Researcher: A tryptophan stands out on this target, the Selenoprotein W-related protein from Undibacterium. It sits in a helix, with acidic residues close by. Give me both sequences, the target first and then the starting nanobody.

Target: MISNINIGGSAITAESVAHAHAVTITYCRPCGFAASAINTAAALRMQLGLDADLISSKSGKFEVSVNGRAVAKKSGYGFPEEWQIVDAVAAALEIA

Starting nanobody: EVQLVESGGGLVQAGGSLRLSCVASGIDLDTYGMAWYRQPPGNERDWVATIIRERTRYADSVKGRFTVSRDNAKNTLYLQMNSLEPEDTATYYCWDFRKKIWGQGTLVTVSS

The predicted pose of the binder on its target:
């Protein structure tokens, strides 16, 4: 995968918006969220043609980000539905 | 029984146009999402275009040449393909997000 994200932030906000569609799924592996992350990545690939980066953590989170901005996340009431994740990612890509 | 049937494929010269149809039976097309994929000979199935509600998204290789649309009254998804290139040669499939099913495919051959 070729990264087109500049971690300095300024390049991301200026020029990379048109070309940087870095979709990440950050999930808590010890919490057992890997299946949800894999299913979400599969949905994004099938429905939007996107290959999301899966990033494991221990933070208790499940979060889908587009260009570094969270667009969907698990709340205290459960996981966002697959439909909501796909819609939020699609909307974020249209804004750019 | 839920089925998707693609049609409209055929042989066309480079620069030409085709319109593919995907007719759904056993379900209503609605505002949920559908996609077109293609599988070039000897290769993997590649994403081509998606329609979710009013939103459309296209692979870079087809952007500006292909247009996805749907006609809910006819329960049909369309792919208008213009300015066809030999690299567009593939079997084209539609995919339904709700039922997670594929159609049988329709072959498009673009000759130079």
């Amino acid at each position: 995968m070729i990264s087109n994200i500049n971690i300095g932030g300024s390049a991301i906000t200026a020029e990379s918006v048109a070309h940087a569609h870095a979709v990440t799924i950050t999930y808590c592996r010890p919490c057992g969220f890997a299946a949800s992350a894999i299913n979400t990545a599969a949905a994004l690939r099938m429905q939007l043609g996107l290959d999301a980066d899966l990033i494991s953590s221990k933070s208790g989170k499940f979060e889908v980000s587009v260009n570094g901005r969270a667009v969907a996340k698990k709340s205290g009431y459960g996981f966002p539905e697959e439909w909501q994740i796909v819609d939020a990612v699609a909307a974020a890509l249209e804004i750019a | 029984e839920v089925q998707l049937v693609e049609s409209g494929g055929g042989l066309v010269q480079a620069g030409g146009s085709l319109r593919l149809s995907c007719v759904a039976s056993g379900i209503d097309l609605d505002t949920y999402g559908m996609a077109w994929y293609r599988q070039p000979p000897g290769n993997e199935r590649d994403w081509v275009a998606t329609i979710i509600r009013e939103r459309t998204r296209y692979a870079d290789s087809v952007k500006g040449r292909f247009t996805v649309s749907r006609d809910n009254a006819k329960n049909t998804l369309y792919l208008q393909m213009n300015s066809l290139e030999p690299e567009d040669t593939a079997t084209y499939y539609c995919w339904d997000f709700r039922k997670k099913i594929w159609g049988q495919g329709t072959l498009v051959t673009v000759s130079s």

Researcher: So the tryptophan is W83, with E82 and D87 beside it and E94 further along. How does the starting binder meet this surface?

Modeller: Its Y32, in CDR1, packs against W83. In CDR2, R53 and R55 form salt bridges with the acids, and R57 reaches L48. In CDR3, W95 lies on M46, F97 on Q47, and K100 pairs with E82. Numbering is sequential along each chain. Nothing here has been measured in the laboratory: the structures and the binding effects are all computational predictions.

Researcher: Start with F97→Y in CDR3. The phenylalanine rests on the target's Q47. I'm curious whether the tyrosine variant holds the target more firmly than the template does.

Modeller: No, less firmly, by prediction, so the starting design remains the template. Y97 has no reliably placed contacts. The two side chains differ only by a hydroxyl, so the added polarity may be what this spot tolerates poorly.

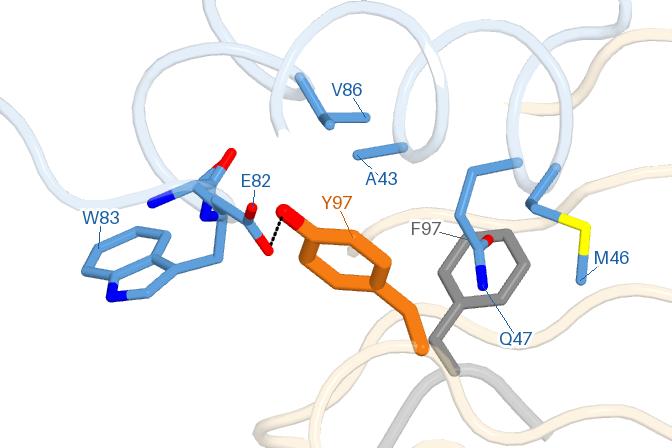
F97→Y, with the old side chain gray, the new one orange, and target residues A43, M46, Q47, E82, W83 and V86 blue. In every panel, a dashed line is a polar contact in that particular model; the text counts only contacts that most of the models share.

Researcher: Next, a pair: R57→I in CDR2 with K100→D in CDR3. R57 packs on the target's L48 and L50 and hydrogen-bonds to the backbone of L48, while K100 forms a salt bridge with E82. Would you expect the pair to destabilise the complex?

Modeller: No, the complex is likely stabilised, and this variant becomes the template. I57 now packs on the target's A90, while D100 makes no lasting contact. Y37 and W102 also lose their packing on M46. A nonpolar side chain plausibly suits A90, but the two mutations can't be credited separately, and the contacts don't show how losing the K100 salt bridge would help.

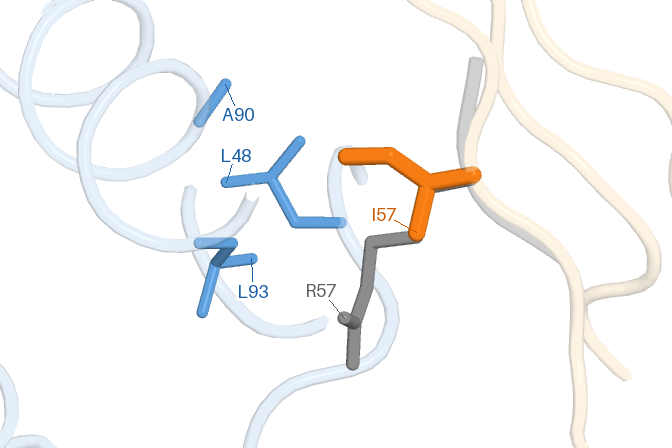
R57→I, with the old binder laid onto the new pose and target residues L48, A90 and L93 drawn.

Researcher: Now R55→F in CDR2 together with F97→Y. In the new template, R55 packs on the target's A90, A91 and E94 and forms a salt bridge with E94. F97 still sits on Q47. What binding outcome do you expect?

Modeller: Probably much diminished binding, so the template stays. Neither new side chain has a trustworthy position against the target. F55 gives up the positive charge that paired with E94, which may contribute, but Y97 changes at the same time and the damage can't be divided between them.

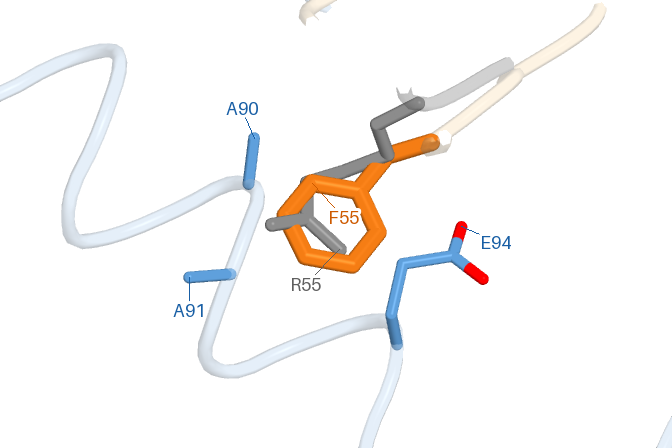
R55→F, with target residues A90, A91 and E94 drawn.

Researcher: Take Y32→P in CDR1. The tyrosine packs on W83 and hydrogen-bonds to its backbone. Does the proline variant grip the target more firmly than the template?

Modeller: No, less firmly, the predictions suggest, and the template is unchanged. P32 has no lasting contact with the target. The contacts to W83 are gone, but proline also stiffens the loop's backbone, and that may matter as much.

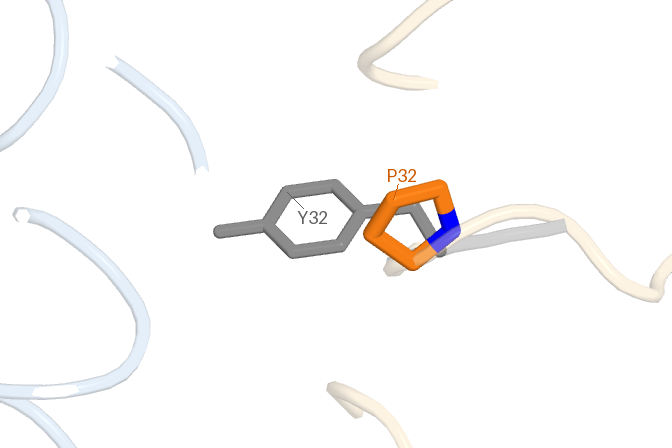
Y32→P, with the old binder laid onto the new pose and no target residue close enough to be drawn.

Researcher: W95→F, then, in CDR3. The tryptophan packs on the target's M46 and Q47, and phenylalanine keeps an aromatic ring there. Does that destabilise the complex?

Modeller: Yes, the complex is likely destabilised, and severely. The template stands. No dependable placement emerges for F95. Phenylalanine is smaller than tryptophan, so it probably covers too little of M46 and Q47.

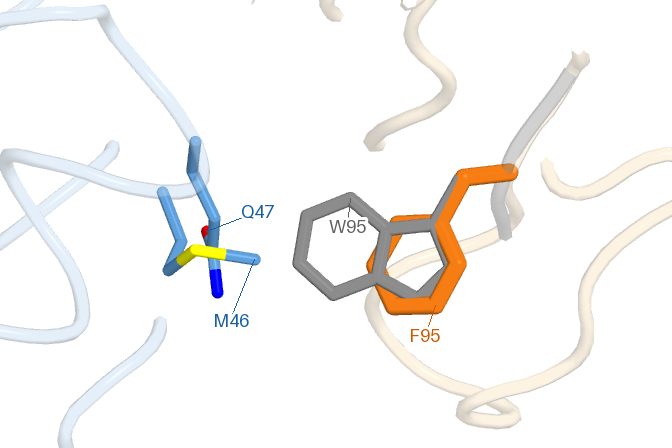
W95→F, with the variant laid onto the earlier design's pose and target residues M46 and Q47 drawn.

Researcher: What about Y32→F with F97→Y? Y32 has its packing and hydrogen bond at W83, and F97 its packing on Q47. In effect, one hydroxyl goes and another arrives. What is the expected binding outcome?

Modeller: Probably far weaker binding, so this variant isn't carried forward. The predicted position of both rings is unreliable. F32 can't make the side-chain hydrogen bond that Y32 made, and Y97 brings polarity to the Q47 contact. Either could be responsible, and the pair doesn't say which.

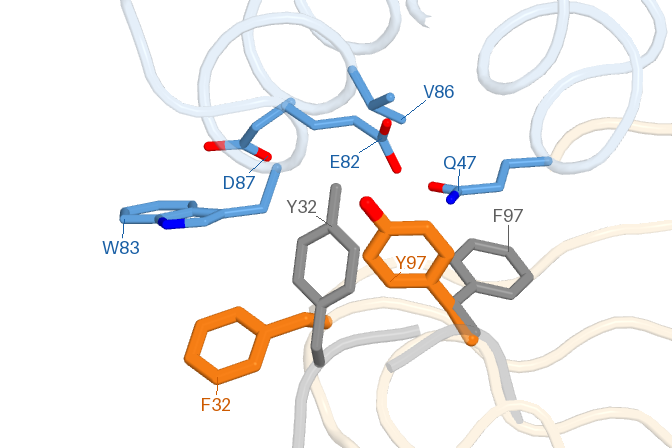
Y32→F and F97→Y, with the variant laid onto the earlier design's pose and target residues Q47, E82, W83, V86 and D87 drawn.

Researcher: Stay at that CDR1 position with Y32→Q alone. The tyrosine's contacts with W83 are again at stake, and glutamine is polar but not aromatic. Is the target held more firmly than by the template?

Modeller: Yes, more firmly, by prediction, and this variant becomes the template. Q32 itself makes no lasting contact. Instead, the binder's R98 gains a salt bridge with the target's D87, and that pairing of opposite charges may outweigh what Y32 supplied.

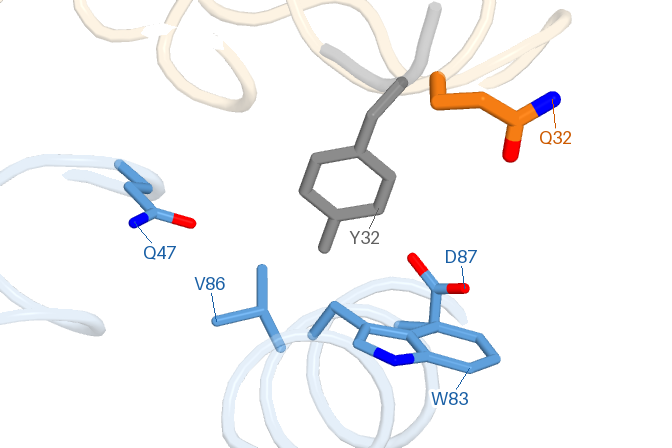
Y32→Q, with target residues Q47, W83, V86 and D87 drawn.

Researcher: D87 also has a partner in CDR2: R53 forms a salt bridge with it. Would R53→L destabilise the complex?

Modeller: Yes, it is likely destabilised, and the template stays. L53 finds no stable contact on the target. Leucine carries no charge, so it can't replace the salt bridge with D87, which is the likely reason.

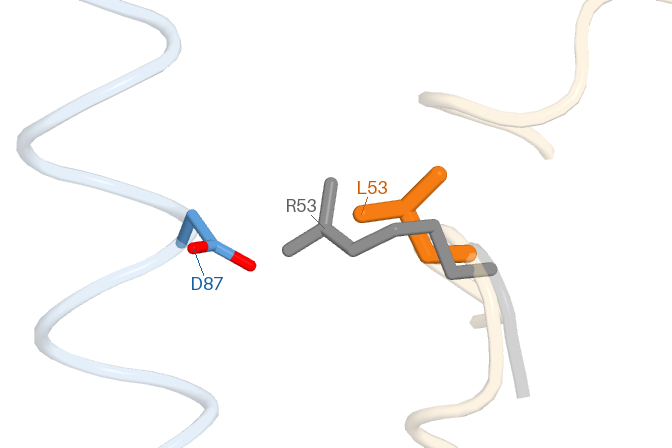
R53→L, with target residue D87 drawn.

Researcher: Two positions along is R55, which packs on A90, A91 and E94 and forms a salt bridge with E94. R55→V also removes a charge. What binding do you expect?

Modeller: Probably improved binding, and this variant becomes the template. V55 still packs on E94, though the salt bridge is gone. The binder shifts its pose, bringing I52 onto the target's A90 and I57 onto L48. Those added nonpolar contacts may repay the lost charge pair.

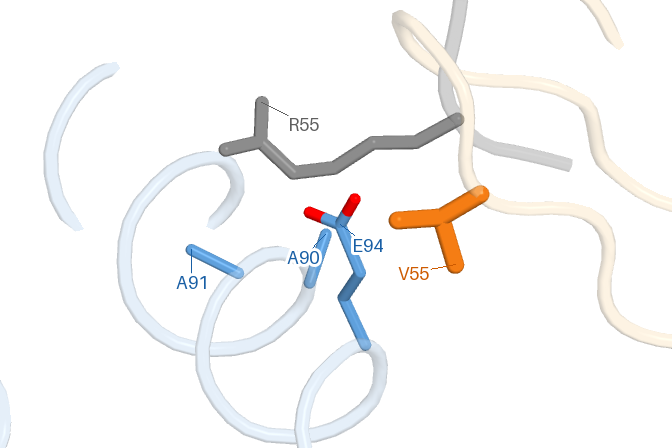
R55→V, with target residues A90, A91 and E94 drawn.

Researcher: Back to CDR3 with F97→I. F97 packs on Q47, and isoleucine is nonpolar too, but it has no ring. Does this variant bind more firmly than the template?

Modeller: No, much less firmly, according to the predictions, so the template holds. I97 still packs on Q47, yet the pose moves and I52 loses its contact with A90. Being nonpolar is apparently not enough here, and the aromatic ring seems to matter.

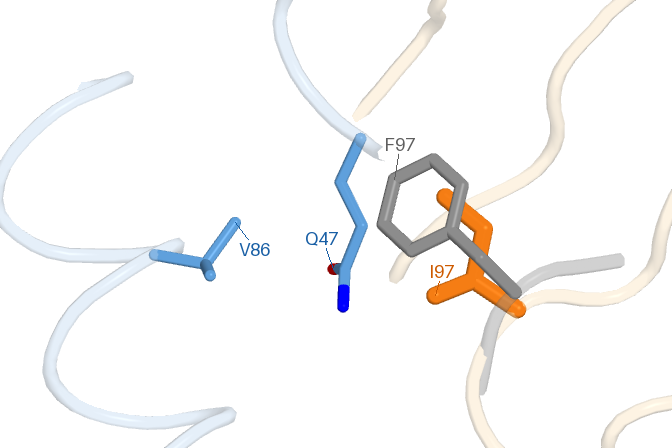
F97→I, with target residues Q47 and V86 drawn.

Researcher: Then a charged pair in the same loop, F97→K with R98→D. F97 sits on Q47, and R98 packs on W83. Is the complex destabilised?

Modeller: Yes, strongly, by prediction, and the template is kept. Neither K97 nor D98 settles into a believable contact. D98 puts a negative charge near the target's acidic residues, where repulsion is plausible, and K97 removes the ring. Their effects can't be told apart.

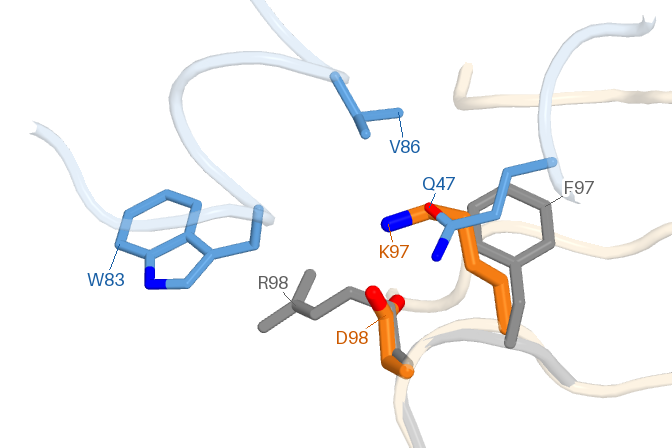
F97→K and R98→D, with the variant laid onto the earlier design's pose and target residues Q47, W83 and V86 drawn.

Researcher: F97→N changes that position alone. Asparagine is small and polar, and it would face Q47 in place of the ring. What is the expected outcome?

Modeller: Probably much poorer binding, with no change of template. N97 can't be placed with confidence. It has neither the ring nor the nonpolar surface of phenylalanine, which probably explains the loss.

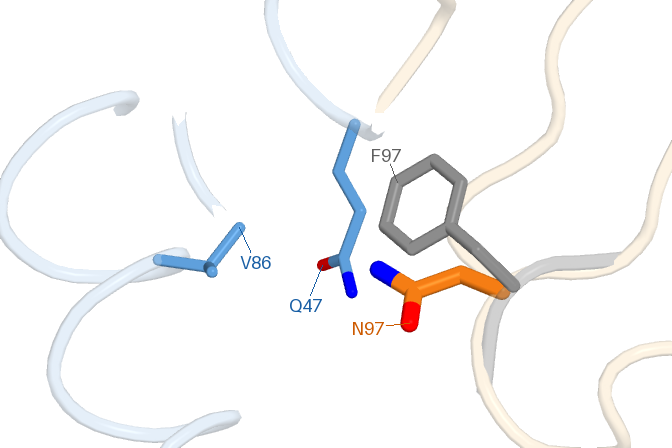
F97→N, with the variant laid onto the earlier design's pose and target residues Q47 and V86 drawn.

Researcher: In CDR2, V55 packs on the target's E94. V55→G strips the side chain away. Is the target still held as firmly as by the template?

Modeller: No, far less firmly, as predicted, so V55 stays in the template. The variant has no well-defined interface at G55. Glycine has no side chain to pack with and makes the loop more flexible, and either may contribute.

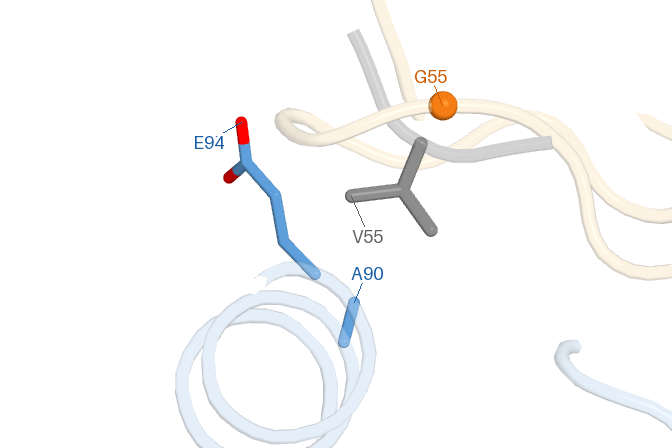
V55→G, with the variant laid onto the earlier design's pose and target residues A90 and E94 drawn.

Researcher: The template now differs from the starting design, so F97→Y is worth asking about again. F97 still packs on Q47. Would tyrosine destabilise this complex?

Modeller: Yes, the complex is likely destabilised, and by a wide margin. The template is retained. Y97 again lacks a credible placement, which fits the idea that a hydroxyl is unwelcome here.

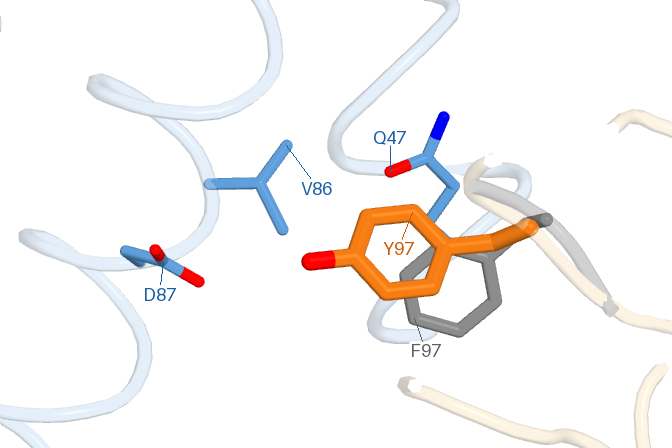
F97→Y, with the variant laid onto the earlier design's pose and target residues Q47, V86 and D87 drawn.

Researcher: I57 now packs on the target's L48 and L93. I57→L keeps the size and the nonpolar character. What happens to binding?

Modeller: Probably unchanged binding, so the template stays as it is. L57 packs on the same two leucines. The side chains are similar enough that the surface seems to accept either.

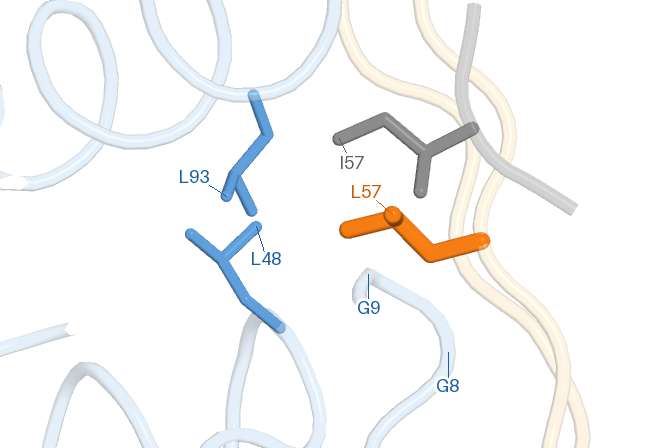
I57→L, with target residues G8, G9, L48 and L93 drawn.

Researcher: Another pair: E54→Y in CDR2 with W95→E in CDR3. E54 only grazes the target's E94, while W95 packs on M46 and Q47. Does the variant bind more firmly than the template?

Modeller: No, much less firmly, the predictions indicate, and the template remains. Neither Y54 nor E95 has a secure position. Swapping a large aromatic for a charged side chain on M46 is a likely cause, though E54→Y isn't tested apart from it.

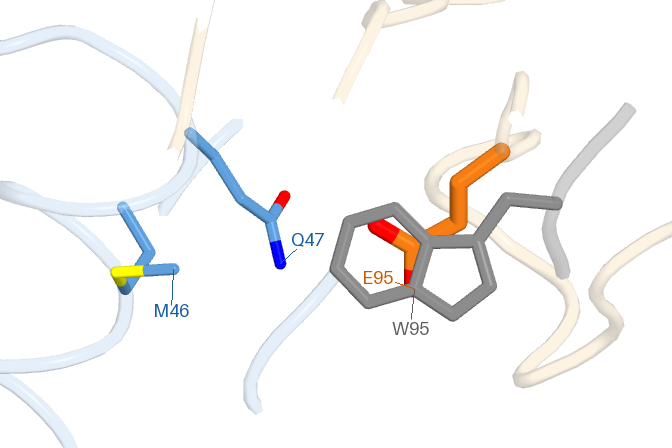
W95→E, with target residues M46 and Q47 drawn.

Researcher: And I52→F with I57→V, both in CDR2? I52 packs on the target's D87 and A90, and I57 on L48 and L93. Is the complex destabilised?

Modeller: Yes, heavily, by prediction, so the template is kept. Neither replacement is placed reliably. F52 is bulkier than isoleucine and V57 is smaller, so either could upset the packing. The contacts don't settle which.

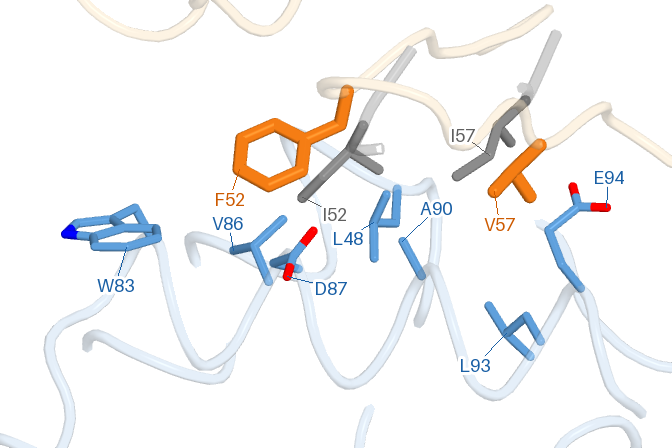
I52→F and I57→V, with target residues L48, W83, V86, D87, A90, L93 and E94 drawn.

Researcher: Which design is the best overall?

Modeller: The current template, which carries Y32→Q, R55→V, R57→I and K100→D. It is predicted to bind far better than the starting design.

Best design: EVQLVESGGGLVQAGGSLRLSCVASGIDLDTQGMAWYRQPPGNERDWVATIIREVTIYADSVKGRFTVSRDNAKNTLYLQMNSLEPEDTATYYCWDFRKDIWGQGTLVTVSS

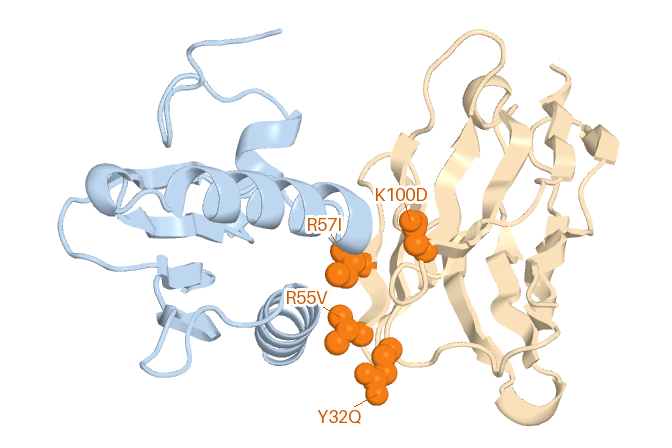
The whole complex, with the target pale blue, the binder pale orange, and the side chains that differ from the start shown as orange spheres.

Researcher: What does this target want from a binder?

Modeller: The predictions favor large aromatics in CDR3. W95 covers M46 and Q47, and even phenylalanine falls short there. F97 covers Q47, and tyrosine, isoleucine and asparagine each do worse alone.

In CDR2, they favor nonpolar side chains facing A90, L48 and L93. I52 fills this role, and position 57 takes isoleucine or leucine. Valine suits position 55 beside E94, better than arginine and much better than glycine.

Positive charge still has a place: keep R53 for D87. R98, which packs on W83 in the best design, also looks worth keeping, though its only replacement came with a change at F97.

Position 32 needs no direct contact: glutamine is favored over tyrosine, and proline does worse than tyrosine. D100 is kept, but its own value is unproven because it arrived with I57.

Avoid polar or charged groups at 97, a smaller ring at 95, and a bare glycine at 55. Be wary of phenylalanine at 52 and valine at 57, which were only tried together.